Substitutions in a nanobody designed against an archaeal TrmB domain protein

Target sequence: MDFLDLEDKEDLEIIFEVFDLNSLQREIFRELEENKLTVQEIADRVDRNRSTAQRALQEMIDKDILMREGKTDKTVYYIYTTLPVSELKEVTLEAIDSWHREVKNKLD

Starting nanobody sequence: QLQLVESGGGLVQAGGSLRLSCTASGSTERMGWFRQGPGKEREFVAVIWVPTGVIYYVDSVKGRFTISRDNAKNTLYLQMNSLKSEDTAVYYCAANERLWTKYPYWGKGTRVTVSS

Structure prediction before any mutation:
Amino acid sequence: MDFLDLEDKEDLEIIFEVFDLNSLQREIFRELEENKLTVQEIADRVDRNRSTAQRALQEMIDKDILMREGKTDKTVYYIYTTLPVSELKEVTLEAIDSWHREVKNKLD
Amino acid sequence: QLQLVESGGGLVQAGGSLRLSCTASGSTERMGWFRQGPGKEREFVAVIWVPTGVIYYVDSVKGRFTISRDNAKNTLYLQMNSLKSEDTAVYYCAANERLWTKYPYWGKGTRVTVSS
């Protein structure tokens, strides 16, 4: 299990493993660390079509690692943001604890 | 089966306040408020991770809305101050029992209308 070897892993790599993000979703997260972006802006930055980006974003929203907010500036559109990394660290630790409890219950 | 019951919606003038409540029938790992305005998709408003107390708000409500929880009553609150017409929406309580999963449990919603 790669997560047991933490020697050279950055905080974000640990978070990505726990949230089970694929390579596209990891690229999306890194683009959103410093920016608030629309789906088209994200698709352009990660070099994917809009529908592919939208599906990846929806999965990340379902995992609560991203949020979106509707904005009105002549038309309605959505921008995407990440949770702050400091908050994700706490959620990540709780997720590990929760999984540990589940494993213990199953293996009893 | 976890059940969520919202209350507290109503008609309020701009600048006014409302407090929404959501009572859960059992334990939760996350609880949150979402809203759906006219002609829009449902969007995130605020979330609390129950064991840690971590809270996050969408930017448009920061400083105006406060999420809180009464653990003894399994009740989530949303205090909404300085209400604006764009806050008009059906507000939904959502919860899950396990982190990093979808929100499988939703209330029926409570309507908030902000008049000018």

The target is an archaeal protein containing the N-terminal domain of the transcription regulator TrmB. The site spans helices, strands and loops, mixing nonpolar target residues (V18, F19, M67, L83, V91, A95) with many acidic ones (D62, D64, E69, E87, E90, E94, E102). All structures here are models, and the effect of each change on binding is calculated, not measured.

Each mutant is made from, and compared with, the best design so far, initially the starting nanobody. Numbering runs sequentially along each chain, not by an antibody scheme, and residues belong to the nanobody unless marked as the target's.

The first mutant, V54K, replaces a valine lying against target E90. It is predicted to bind more weakly. Although lysine could in principle pair with the glutamate, no reliable binding geometry emerges. A long side chain may fit poorly here.

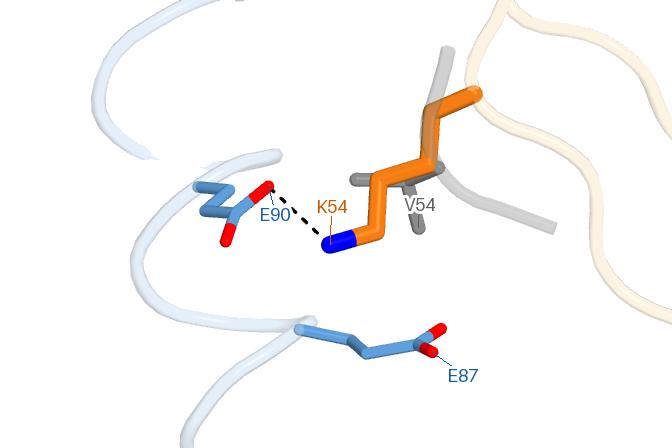
V54K near target E87 and E90, with the old side chain gray, the new one orange and target residues blue. Throughout, dashed lines are the polar contacts of just the one model drawn; the text goes by what most predictions agree on, which may be fewer bonds.

L99D puts an aspartate where leucine touches E94 and A95 on a target helix. The calculation disfavors it and leaves its placement uncertain. Trading a nonpolar contact for a negative charge beside a glutamate is a plausible cause.

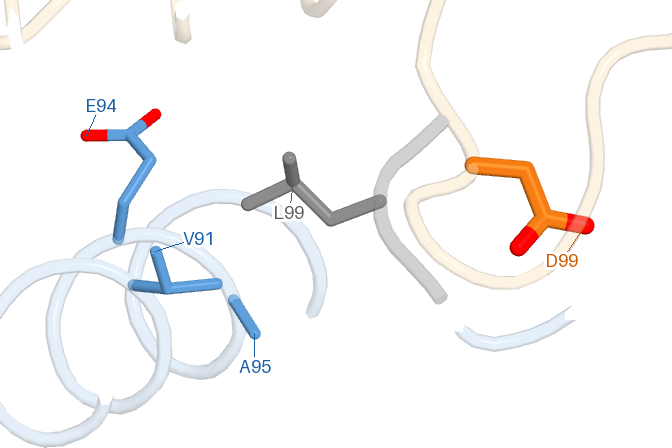
L99D overlaid on the earlier design's pose, with target V91, E94 and A95.

R98K alters an arginine that rests on target E102 and forms a salt bridge with it. The substitution is predicted to be tolerated. Lysine keeps the bridge, as expected of another positive side chain, and Y56 gains a hydrogen bond to target T81. Mutants that merely tie are not carried forward.

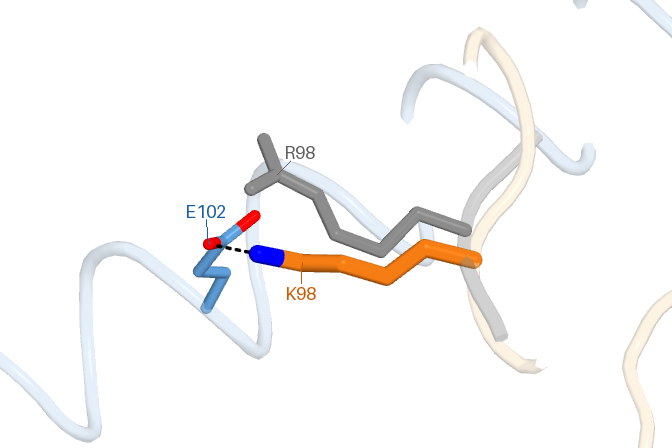
R98K beside target E102.

L99F exchanges the leucine on target E94 and A95 for an aromatic residue. Predicted binding is essentially unchanged. The ring's contacts are uncertain, but the contrast with aspartate suggests that nonpolar character matters here.

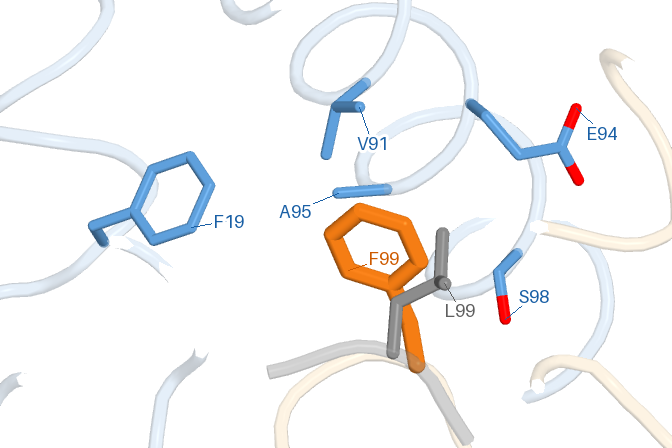
L99F with target F19, V91, E94, A95 and S98.

The next mutant combines E29Y and R30H. E29 forms a salt bridge with target R101 but sits near the like charge of target E94, while R30 lies against target D64 in another salt bridge. The pair is predicted to be damaging, and gives no dependable model of the complex. Losing those bridges may be responsible, though this mutant cannot separate the two substitutions.

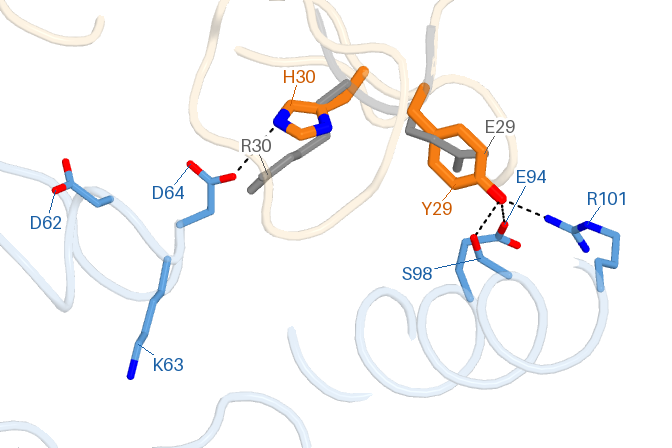
E29Y and R30H with target residues including D64, E94 and R101.

L99Q offers target E94 and A95 a neutral, polar side chain in place of leucine. Binding is predicted to weaken, with the new contacts unresolved. Since glutamine and aspartate both fare poorly while phenylalanine is tolerated, polarity seems unwelcome even without a charge.

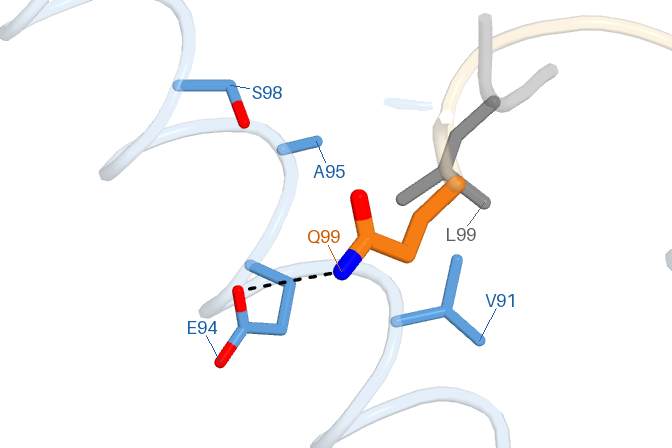
L99Q with target V91, E94, A95 and S98.

W49P and T52S change a tryptophan covering target L83 and V91 and a threonine touching target E94. This mutant is disfavored by the calculation and cannot be placed reliably. Proline removes a broad nonpolar surface and may distort the backbone, making it the likelier culprit on chemical grounds.

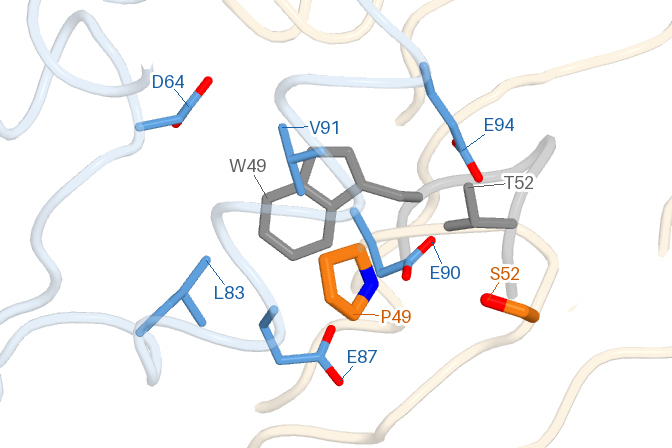
W49P and T52S with target residues including L83, V91 and E94.

W49Y changes the same tryptophan on target L83 and V91, together with I55R, at an isoleucine that only grazes target E87. The combination is predicted to be tolerated. Its contacts are unclear, but another aromatic ring may be able to stand in for tryptophan.

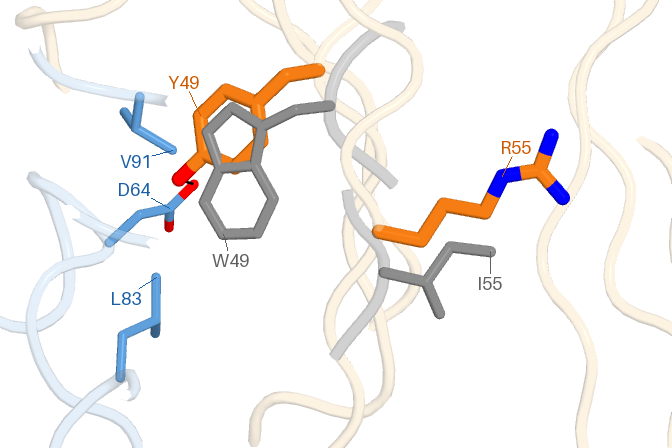
W49Y and I55R with target D64, L83 and V91.

R98E reverses the charge paired with target E102, while W100M replaces a tryptophan nestled against target V18, F19 and A95. The calculation finds little difference. M100 touches target F19, V91 and A95, E98 sits near the like charge of target E102, and E29 loses its bridge to target R101. Methionine may preserve enough nonpolar contact, and the bridge at position 98 may count for little, although opposing effects could also cancel.

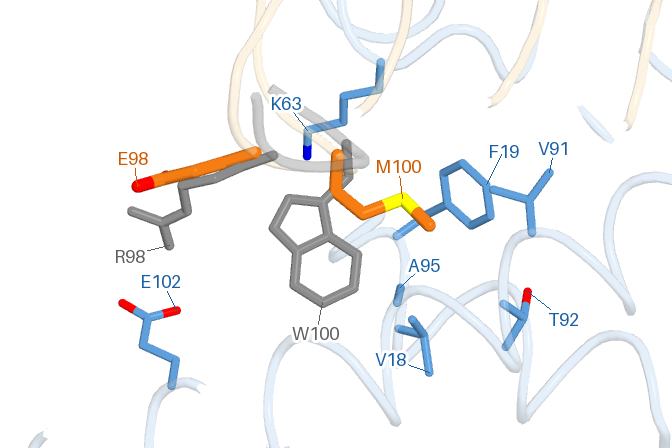
W100M and R98E with target residues including F19, V91, A95 and E102.

T52S and R98E now appear together, altering the threonine on target E94 and the arginine on target E102. Predicted binding stays about level, though the geometry is uncertain. This again suggests that the bridge is dispensable, and it points toward W49P as the problem in the earlier mutant containing T52S.

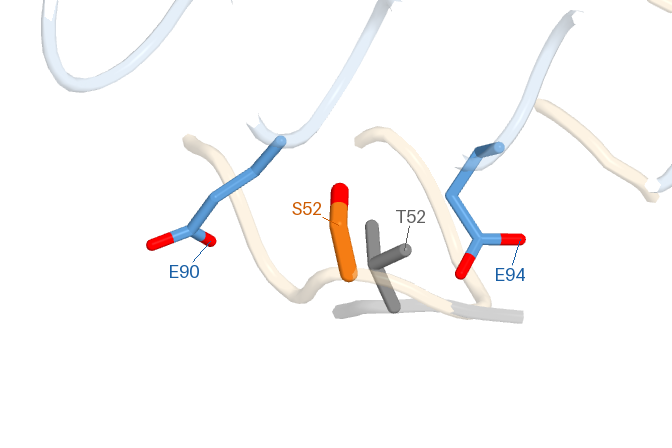
T52S beside target E90 and E94.

R30W and W49V replace the arginine paired with target D64 and the tryptophan over target L83 and V91. The mutant is predicted to bind more weakly and has no well-defined placement. Either the missing charge or the smaller nonpolar surface at position 49 could explain this.

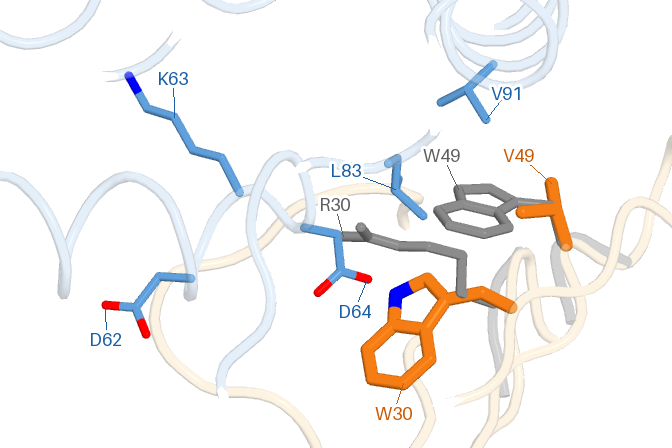
W49V and R30W overlaid on the earlier design's pose, with target residues including D64, L83 and V91.

Y103R replaces a tyrosine that leans on target D64 and hydrogen bonds to it. The calculation disfavors the change and gives no trustworthy contacts. An opposite charge might seem a natural partner for aspartate, but R30 already fills that role, and a second arginine may not make up for the ring.

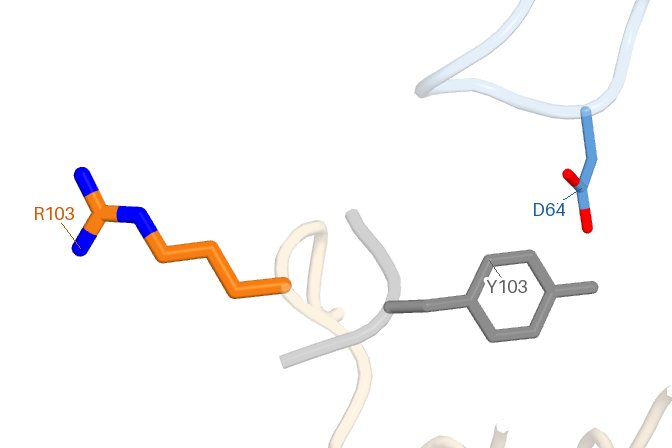
Y103R overlaid on the earlier design's pose, with target D64.

E29Y, now alone, removes the glutamate that bridges to target R101 and lies near target E94. The modelled interface improves greatly, and this becomes the best design so far. Y29 rests against target E94, V54 reaches target L83, and W100 touches target K63 and hydrogen bonds to its backbone, while E43 loses a hydrogen bond to the backbone of target G70. Replacing charge repulsion with packing probably outweighs the lost salt bridge. The result also identifies R30H as the damaging half of the earlier pair.

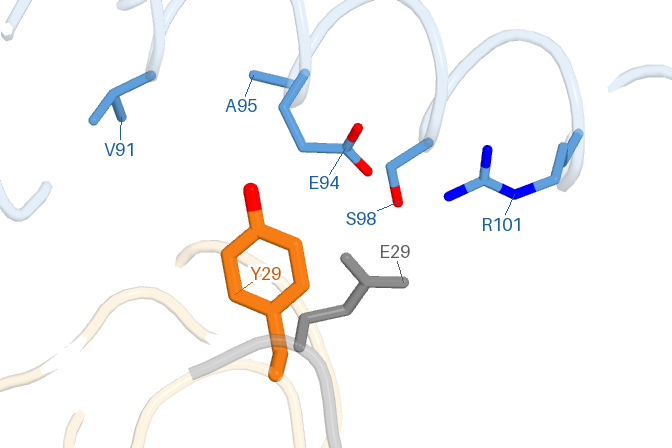
E29Y with target V91, E94, A95, S98 and R101.

With Y29 in place, R30Y and Y56R alter the arginine bridging to target D64 and a tyrosine lying on target M67 and L83. Predicted binding falls sharply, and no clear arrangement emerges. Both may contribute, since one removes a salt bridge and the other brings charge to a nonpolar patch.

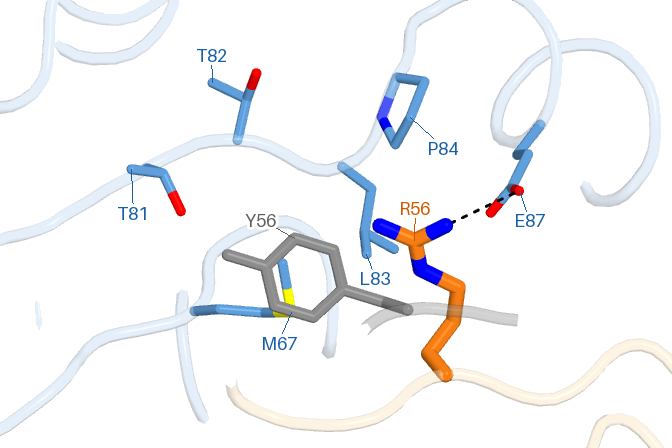
Y56R with target residues including M67, T81 and L83.

P51T and T52S change neighboring loop residues, a proline touching target E94 and a threonine now touching target E90 and E94. The pair is strongly favored by the calculation and joins E29Y in the best design so far. T51 and S52 each hydrogen bond to target E94 through both backbone and side chain. Y29 also gains contact with target S98, and W49 with target E94. Unlike proline, threonine has a backbone NH and a hydroxyl to offer a carboxylate, which may explain the gain, but neither substitution is tested alone.

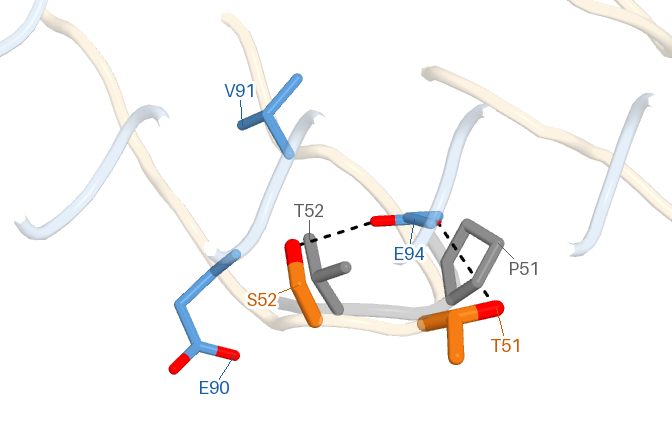
T52S and P51T with target E90, V91 and E94.

Y56D replaces the tyrosine that now spreads over target M67, T81 and L83. It is predicted to be severely damaging. The mutant's contacts cannot be assigned, but pressing a carboxylate against this largely nonpolar surface would probably strip away its water with little in return.

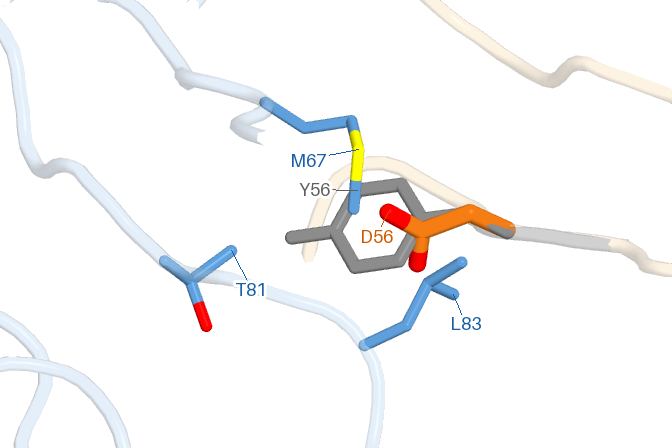
Y56D overlaid on the earlier design's pose, with target M67, T81 and L83.

L99P changes a leucine that at this stage touches target A95 and S98. The substitution is predicted to be advantageous and is added to the best design so far. Proline keeps both contacts, while W100 settles against target A95 and W99 and gives up its interactions with target K63. S52 loses its contact with target E90. Proline fits the apparent nonpolar preference here, and its rigid backbone may help position W100.

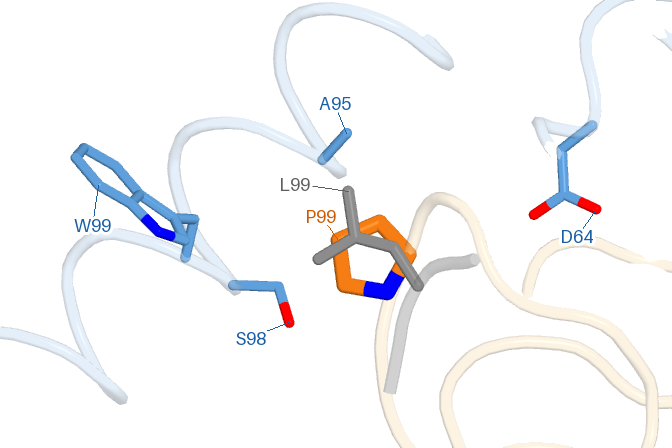
L99P with target D64, A95, S98 and W99.

Y56G removes the side chain covering target M67, T81 and L83 altogether. The change is predicted to be roughly neutral and is not kept. Glycine makes only slight contact with target M67 and L83, and nanobody K62 comes near the like charge of target K36. These contacts do not explain the tolerance, but it suggests that Y56D suffers from the added charge more than from the missing ring.

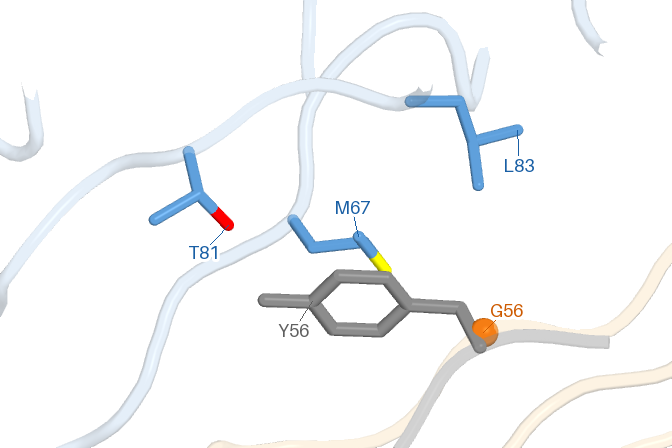
Y56G with target M67, T81 and L83.

V54F enlarges a valine now surrounded by target L83, E87, E90 and V91. The modelled interface deteriorates markedly. Phenylalanine retains only target L83 and E87, and W100 loses target W99. New contacts of W49 with target M67 and W100 with target K63, plus a salt bridge from K102 to target D62, do not compensate. The ring is probably too bulky and shifts its neighbors, consistent with the poor result for the long lysine.

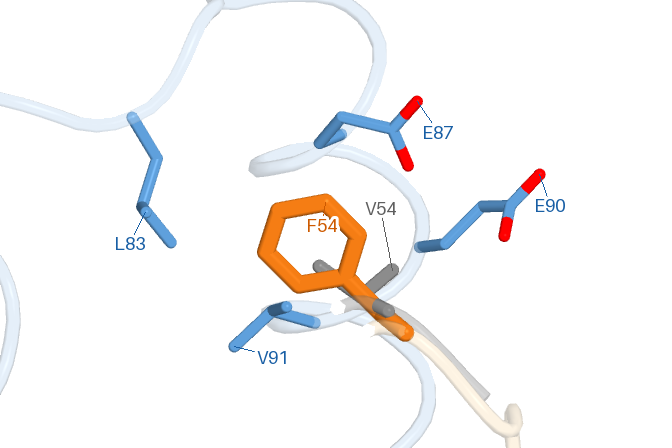
V54F with target L83, E87, E90 and V91.

The best design overall carries E29Y, P51T, T52S and L99P. Its interface is modelled with confidence, and it is predicted to bind much more tightly than the starting nanobody.

Final sequence: QLQLVESGGGLVQAGGSLRLSCTASGSTYRMGWFRQGPGKEREFVAVIWVTSGVIYYVDSVKGRFTISRDNAKNTLYLQMNSLKSEDTAVYYCAANERPWTKYPYWGKGTRVTVSS

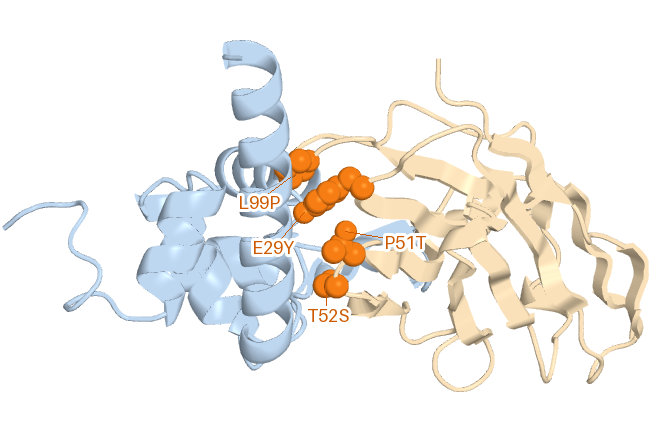
The final complex, with the target pale blue, the nanobody pale orange and the side chains that differ from the start as orange spheres.

The predictions favor a binder that meets target E94 and its helix with neutral side chains: tyrosine in place of a like charge at position 29, and small hydroxyl-bearing residues at 51 and 52 that also offer backbone hydrogen bonds. Around these they favor a compact valine at 54 and a nonpolar residue at 99, with proline the best of those tried. Paired substitutions suggest keeping an aromatic ring at 49 and a sizeable nonpolar side chain at 100. Against target D64, the calculations support retaining R30 and Y103, whereas the salt bridge at 98 and the ring at 56 appear dispensable.

The predictions argue against polar side chains at 99, long or bulky ones at 54, and negative charge, perhaps any charge, at 56. Acidic as this site is, no mutant that adds a positive residue improves predicted binding. The computed gains accompany close packing, relief of charge repulsion and well-placed hydrogen bonds.